# Designing a minibinder for a Dictyostelium bromodomain

The target is the bromodomain of DDB_G0293800, an ankyrin repeat, bromo and BTB domain-containing protein from Dictyostelium discoideum.

Target sequence: SMNEKNLTFCKGLINGMFKKKTSLAFQRPVDPLAEGIPDYFDVIKHPMDLGTIKGKLDNNGYSTIKDFAADVRLMFENALTYNADSSPVWKHAKTLLNAFDQKFLQN

Starting binder sequence: MSKEEKIAKIKALAAEIEAEIAEKRAKSSSKKDSEDLDFYEWILSRSIKGVAVYNLENAEYHLEKLRELLEDIKDD

Predicted complex (target, then binder):
């Protein structure tokens, strides 16, 4: 598992994201039937969301800080892949990913 | 609470949020608020679809978040 310093840093990043209204679409797993997008799992092979990442952090599910960052990027890249670049979800993913990368590089 | 009672509660909450979005839209002139309200309405639509396929946990989660977020939109 990650050391305590890195775990605290990662939890801070995730908690900070949960507080942003632009993260709302990422706070729960995508449910293709509820969202009317039945082809979602044909396009996205490895779903990820903030709730799942938070749960993994709380249960020592990441061996390294790089494994944590990979899940965060996977979550946003899935949204950038599936959604049109004119959609709110795409724009929110792009903004949040850029902010994450800036904060992650500064650690 | 029975499944039927939970569905009715969630539908009532969705109706409250729909009405509040309409009220905030009528009382706010901000472009940022209008864009936020467009997004909240999109989330509301997804939550209603979630009830129809019995994904009640996600629907309730998002509707409660919308209630909180709508408090941040100020009347003009």
């Amino acid at each position: 598992s990650m050391n305590e310093k890195n775990l605290t840093f990662c939890k801070g990043l995730i908690n900070g994201m949960f507080k942003k209204k632009t993260s709302l679409a990422f706070q729960r797993p995508v449910d293709p039937l509820a969202e009317g997008i039945p082809d979602y799992f044909d396009v996205i092979k490895h779903p990820m969301d903030l709730g799942t990442i938070k749960g993994k952090l709380d249960n020592n599910g990441y061996s390294t800080i790089k494994d944590f960052a990979a899940d965060v990027r996977l979550m946003f890249e899935n949204a950038l892949t599936y959604n049109a670049d004119s959609s709110p979800v795409w724009k929110h993913a792009k903004t949040l990913l850029n902010a994450f990368d800036q904060k992650f590089l500064q650690n | 609470m029975s499944k039927e009672e939970k569905i009715a509660k969630i539908k009532a909450l969705a109706a409250e949020i729909e009405a509040e979005i309409a009220e905030k839209r009528a009382k706010s002139s901000s472009k940022k608020d209008s864009e936020d309200l467009d997004f909240y309405e999109w989330i509301l639509s997804r939550s209603i679809k979630g009830v129809a396929v019995y994904n009640l946990e996600n629907a309730e989660y998002h509707l409660e978040k919308l209630r909180e977020l709508l408090e941040d939109i100020k009347d003009d």

All structures and binding outcomes described here are computed predictions rather than measurements.

1. What does R46V do in the binder's second helix? The starting design has no reliably modelled placement on the target, so Arg46 has no contacts to describe. Predicted affinity is far higher, and this candidate becomes the running best. Val46 rests against target Ala34 and Glu35, suggesting that a compact nonpolar side chain helps this design settle there.

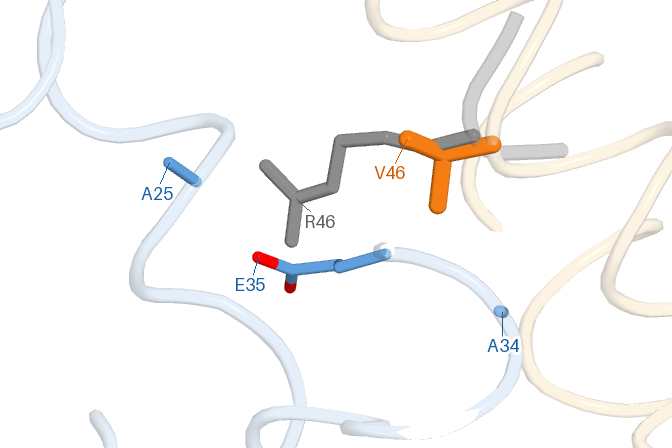
R46V near target Ala25, Ala34 and Glu35, with the old side chain gray, the new one orange and target residues blue. Only one of the repeated predictions is pictured each time, with dashes for its possible hydrogen bonds; the text goes by what most predictions agree on, which may be fewer bonds.

2. What about E57N, in the third helix, where the binder's Glu57 forms a salt bridge with target Arg28? The modelled interface deteriorates sharply, and the mutation is dropped. Neutral Asn57 only grazes Arg28, so the lost charge pairing is the likely cause.

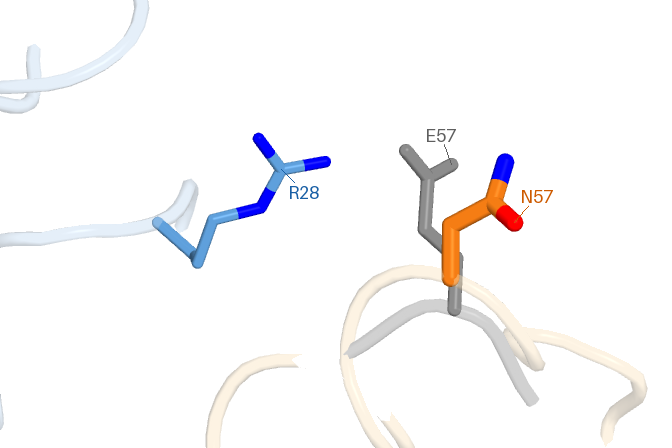
E57N beside target Arg28.

3. How does H62F fare? The binder's His62, also in the third helix, lies against target Leu24 and Arg28. Predicted affinity is higher, and the mutation joins the running best. Phe62 keeps both neighbours, and its less polar ring probably suits the leucine and the arginine's carbon chain better. The gain comes although binder Asn55 packs less against target Asp31 and binder Asn58 loses a hydrogen bond to the backbone of target Pro29.

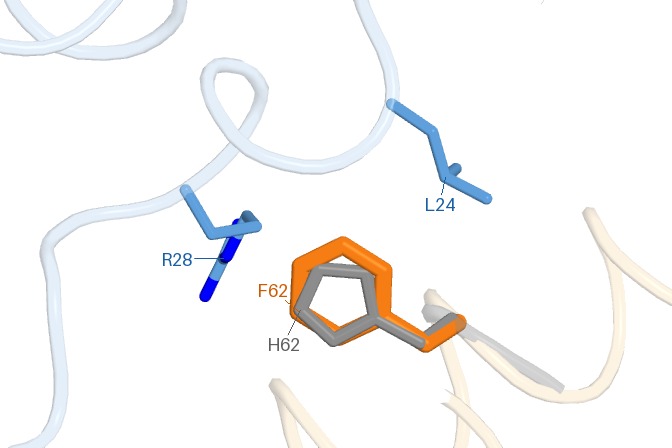
H62F with target Leu24 and Arg28.

4. What happens when F39Y adds a hydroxyl in the second helix? The binder's Phe39 touches target Leu24, Pro88 and His92. Predicted affinity is lower, so phenylalanine stays. Tyr39 hydrogen bonds to the backbone of target Ala25 and retains Pro88 and His92, but leaves Leu24. In this setting, the new bond may not repay the lost packing.

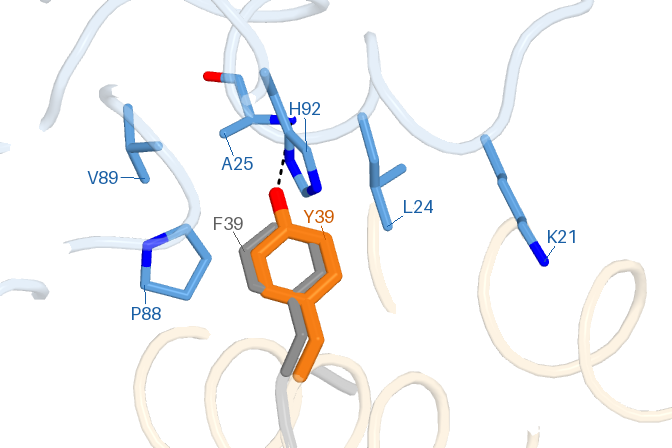
F39Y among target Leu24, Ala25, Pro88 and His92.

5. What comes of reversing a charge with K32E? The binder's Lys32, in the second helix, sits near the similarly positive target Lys21. Predicted affinity is about the same, and the running best stands. Glu32 makes a salt bridge with Lys21, while binder Asp36 and Leu69 gain contacts with target Lys21 and Leu24, respectively. The contacts do not explain why this brings no benefit.

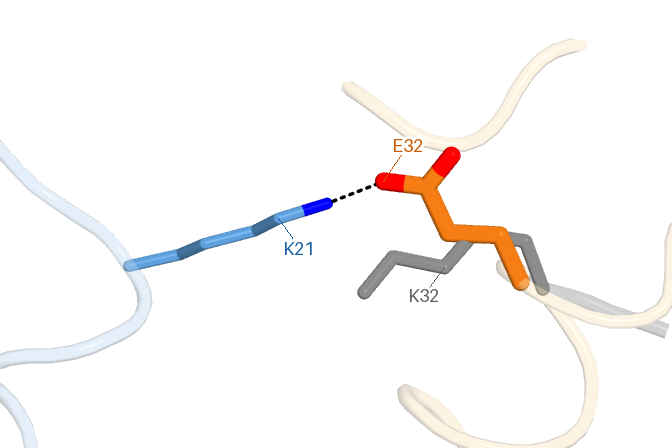
K32E next to target Lys21.

6. Does I73M make a difference? The binder's Ile73 lies in a loop with no lasting target contact. The modelled interface is essentially unchanged, and the mutation is not kept. Met73 also stays clear of the target, which probably explains the indifference.

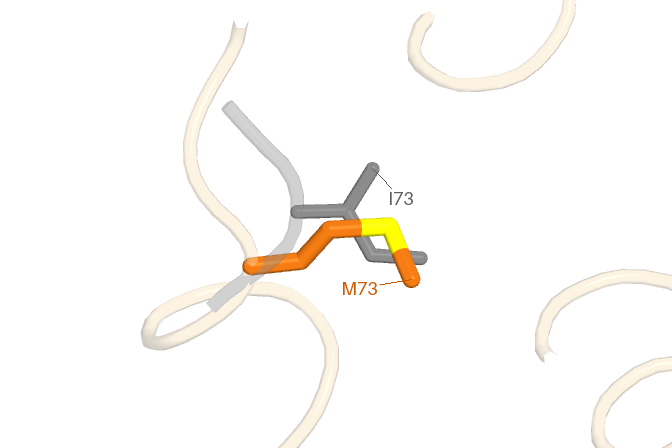
I73M, with no target residue near enough to draw.

7. How does K32D/N55K compare? Binder Lys32 is near target Lys21, and Asn55, in a binder loop, hydrogen bonds to target Asp31. Predicted affinity is much lower, and both mutations are discarded. Lys55 forms a salt bridge with Asp31, but Asp32 finds no steady partner and binder Asn58 loses its packing against target Arg28. The loop may be disturbed, though neither mutation can be blamed alone.

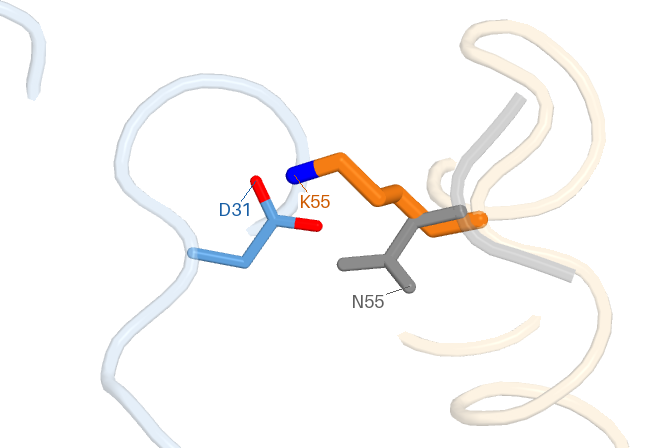
N55K beside target Asp31.

8. What does the polar swap V46N do, given that binder Val46 leans on target Ala34 and Glu35? The modelled interface deteriorates, so valine remains. Asn46 reaches only Glu35, suggesting that the nonpolar contact with Ala34 is useful.

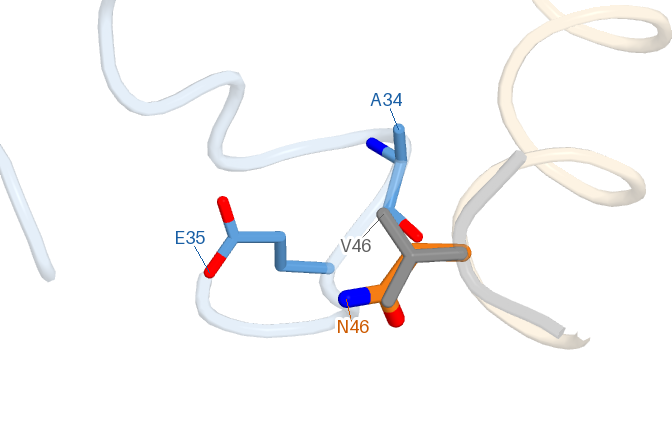
V46N with target Ala34 and Glu35.

9. And I17V/V46R? Ile17, in the binder's first helix, has no steady target contact, while Val46 meets target Ala34 and Glu35. This candidate has far lower predicted affinity and is set aside. Val17 stays out of the interface. Arg46 forms a salt bridge with Glu35 but gives up Ala34, and binder Trp42 loses Glu35. That lost packing may matter, although an effect of Val17 on the fold cannot be excluded.

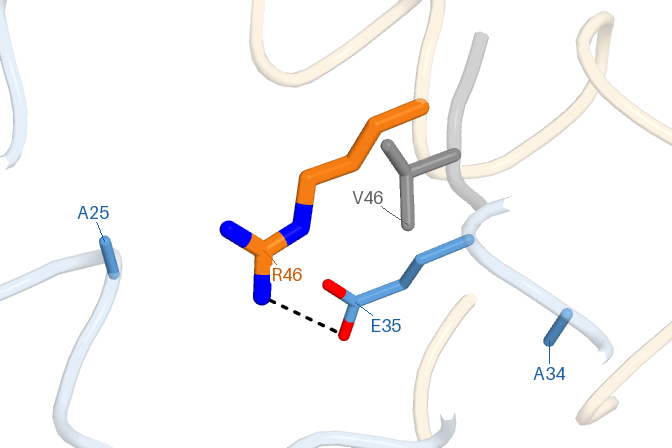
V46R near target Ala25, Ala34 and Glu35.

10. What follows from L69R in the third helix, where binder Leu69 touches target Lys21? Predicted affinity is lower, and leucine is retained. Arg69 hydrogen bonds to the backbone of target Lys19 and contacts target Lys21 and Leu24, which also pick up binder Asp36 and Tyr40, respectively. However, binder Ile43 and Phe62 both lose Leu24, so the arginine may disrupt better hydrophobic packing than it supplies.

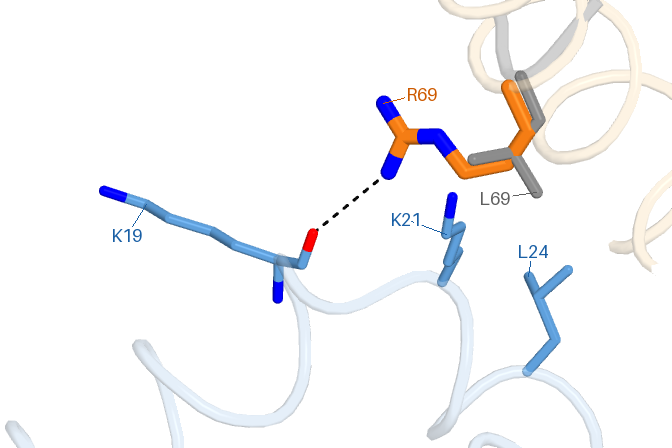
L69R with target Lys19, Lys21 and Leu24.

11. What is the effect of N55K/K65T? Binder Asn55 hydrogen bonds to target Asp31, and Lys65, in the third helix, lies across target Leu24. The modelled interface deteriorates severely, leaving the running best in place. The candidate has no dependable placement, so its contacts cannot be read. Both candidates carrying Lys55 fare badly, which casts suspicion on it without isolating it.

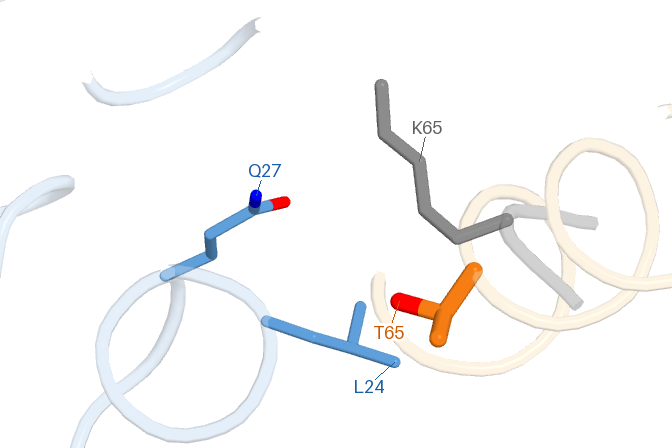
K65T, overlaid on the earlier design's pose, near target Leu24 and Gln27.

12. How does the charge reversal E57R play out? In the running best, Glu57 only brushes target Arg28. Predicted affinity is far lower, so glutamate stays. Arg57 puts a positive charge beside Arg28 and probably repels it. Together with E57N, this suggests that the negative charge matters even when direct contact is light.

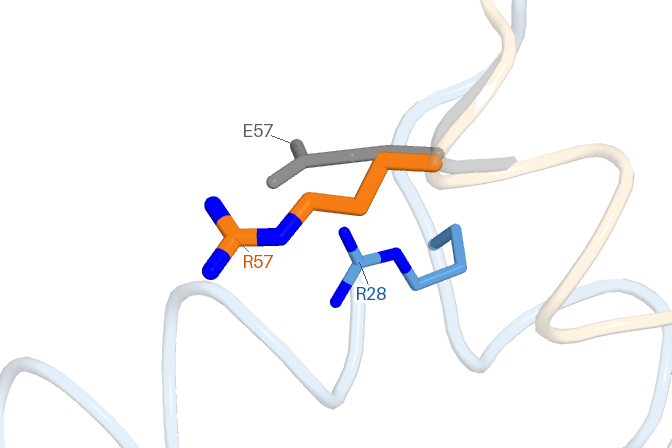
E57R beside target Arg28.

13. What does F39S/W42Y do to the second helix? Binder Phe39 contacts target Leu24, Pro88 and His92, while binder Trp42 meets target Glu35 and Val89. The modelled interface deteriorates greatly, and the pair is dropped. No reliable binding arrangement emerges. Shrinking both aromatic side chains plausibly removes too much packing surface, but their shares cannot be separated.

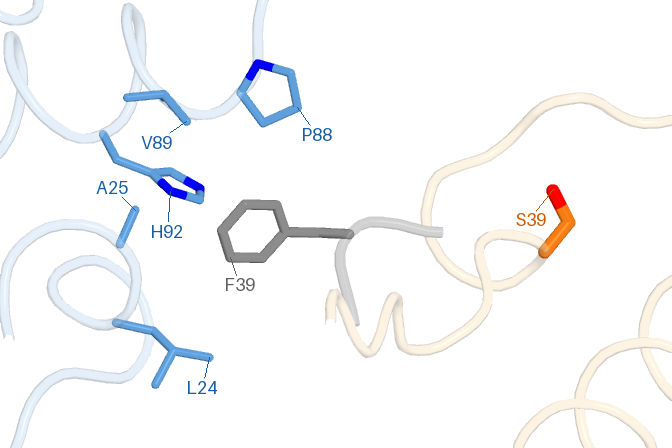
F39S, overlaid on the earlier design's pose, near target Leu24, Pro88 and His92.

14. What about D33N/N55L? Asp33, in the binder's second helix, has no regular target partner, while Asn55 hydrogen bonds to target Asp31. Predicted affinity is much lower, and neither mutation is kept. The binder's placement becomes uncertain, so contacts offer no explanation. Losing the hydrogen bond, the negative charge or both could contribute.

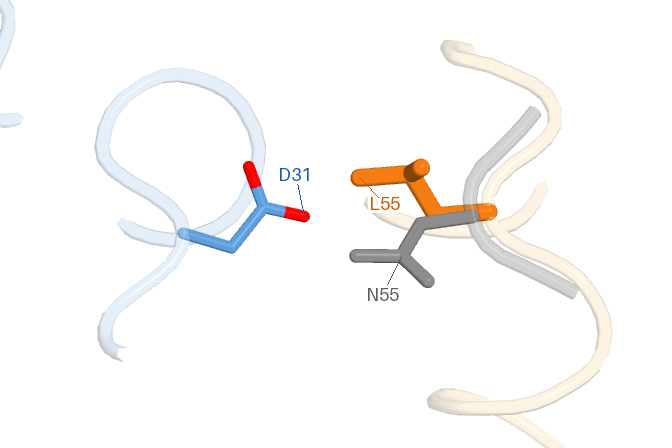
N55L with target Asp31.

15. How does V53L/N58P fare? Binder Val53, in a loop, just skims target Asp31, Leu33 and Ala34, while Asn58, early in the third helix, rests on and hydrogen bonds to target Arg28. The modelled interface improves, and both mutations enter the running best. Leu53 settles against Leu33 and Ala34, while Pro58 hardly reaches Arg28. The longer leucine may add useful packing, and proline may stiffen the start of the helix, but neither is tested alone.

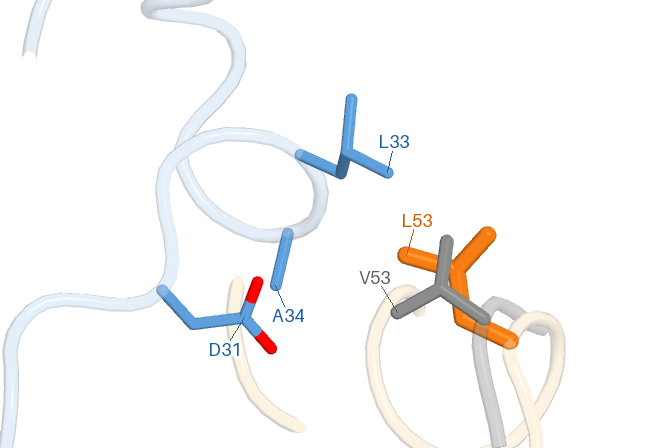
V53L near target Asp31, Leu33 and Ala34.

16. What happens with F39Y/V46R/N55L/E64P? Binder Phe39 touches target Leu24, Pro88 and His92; binder Val46 meets target Ala34 and Glu35; binder Asn55 bonds to target Asp31; and Glu64, in the third helix, has no steady target contact. Predicted affinity is higher, making this the running best. Tyr39 hydrogen bonds to the backbone of target Thr22, Leu24 and Ala25 while keeping Pro88 and His92. Arg46 forms a salt bridge with Glu35, Leu55 covers target Leu33 and Ala34, and Pro64 stays out of contact. Other binder residues shift: Trp42 trades target Glu35 for Pro88, Lys49 trades target Ala34 for Glu35, Asp36 gains target Lys21, and Leu53 loses target Leu33. Tyr39, Arg46 and Leu55 each appear in earlier losing candidates, so their value probably depends on their surroundings. Leu55 might, for instance, supply the Ala34 contact that Arg46 gives up.

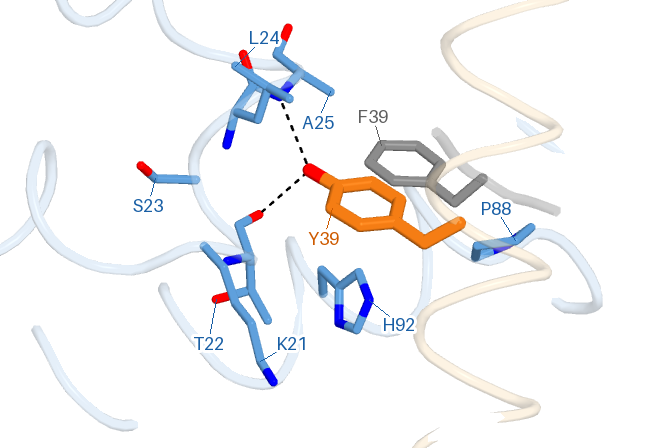
F39Y among target Thr22, Leu24, Ala25, Pro88 and His92.

17. What does S28Y/S45N bring? Neither Ser28, in a binder loop, nor Ser45, in the second helix, touches the target consistently. Predicted affinity holds about level, and the running best is unchanged. Tyr28 and Asn45 make no lasting contacts either, the likely reason for the similar result.

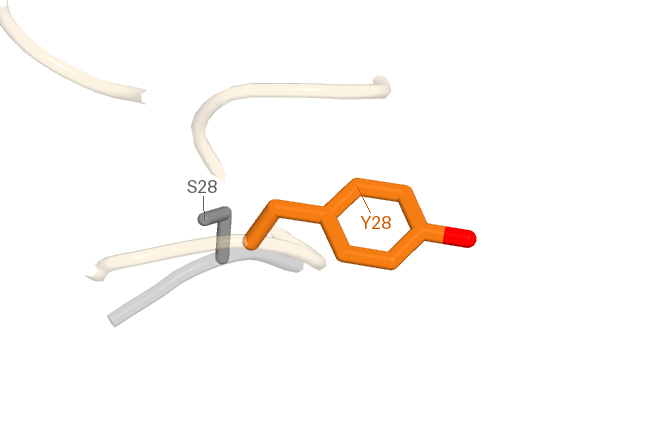
S28Y, with no target residue close enough to show.

18. How does I10V/L13K/L55M/P58N compare? Ile10 and Leu13, in the binder's first helix, lack steady target contacts. Binder Leu55 covers target Leu33 and Ala34, and binder Pro58 now sits against target Ala34 and Glu35. The modelled interface deteriorates sharply, and the candidate is discarded. It has no trustworthy placement. The first-helix mutations could weaken the fold, and the others could disturb packing around Ala34, but the cause is unresolved.

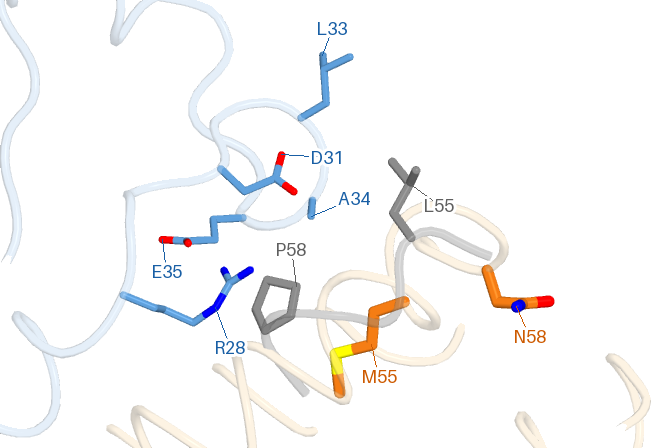
P58N and L55M, overlaid on the earlier design's pose, near target Arg28, Asp31, Leu33, Ala34 and Glu35.

The best design overall is candidate 16, with far higher predicted affinity than the start. It carries F39Y/V53L/N55L/N58P/H62F/E64P, with position 46 back at its original arginine.

Final binder sequence: MSKEEKIAKIKALAAEIEAEIAEKRAKSSSKKDSEDLDYYEWILSRSIKGVALYLLEPAEYFLPKLRELLEDIKDD

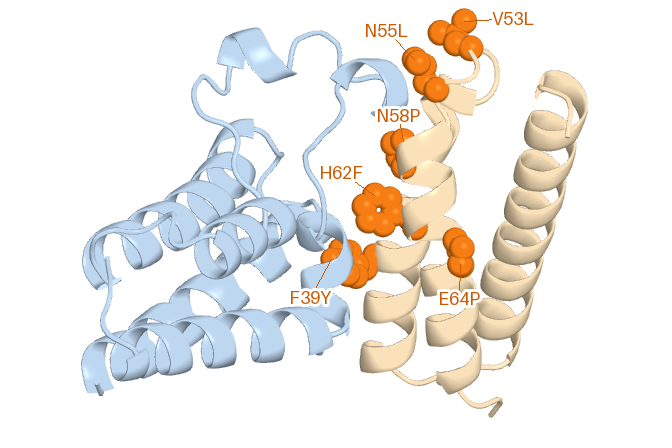
The final complex, with the target pale blue, the binder pale orange and side chains that differ from the start as orange spheres.

So what does this target want? The predictions favor hydrophobic cover for target Leu24, supplied by binder Ile43, Phe62, Leu66 and the side chain of Lys65. Phenylalanine at position 62 has the support of a single mutation. They also favor large aromatics at binder positions 39 and 42, facing target Pro88, Val89 and His92, and nonpolar contact with target Leu33 and Ala34. In the final design, binder Leu55 covers both, Pro58 adds packing on Ala34, and Gly50 hydrogen bonds to its backbone.

Among charges, the clearest predicted preference is for an acidic side chain at binder position 57, opposite target Arg28. Binder Asp36 and Arg46 also pair with target Lys21 and Glu35, respectively, though a new salt bridge is no guarantee of higher predicted affinity.

The predictions argue against neutralizing or reversing the charge at binder position 57, shrinking the aromatic pair, placing arginine at 69 or asparagine at 46, and, less certainly, placing lysine at 55. The binder's Tyr39, Arg46 and Leu55 are favored here only in combination, alongside Leu53, Pro58 and Pro64, so they are best treated as a set.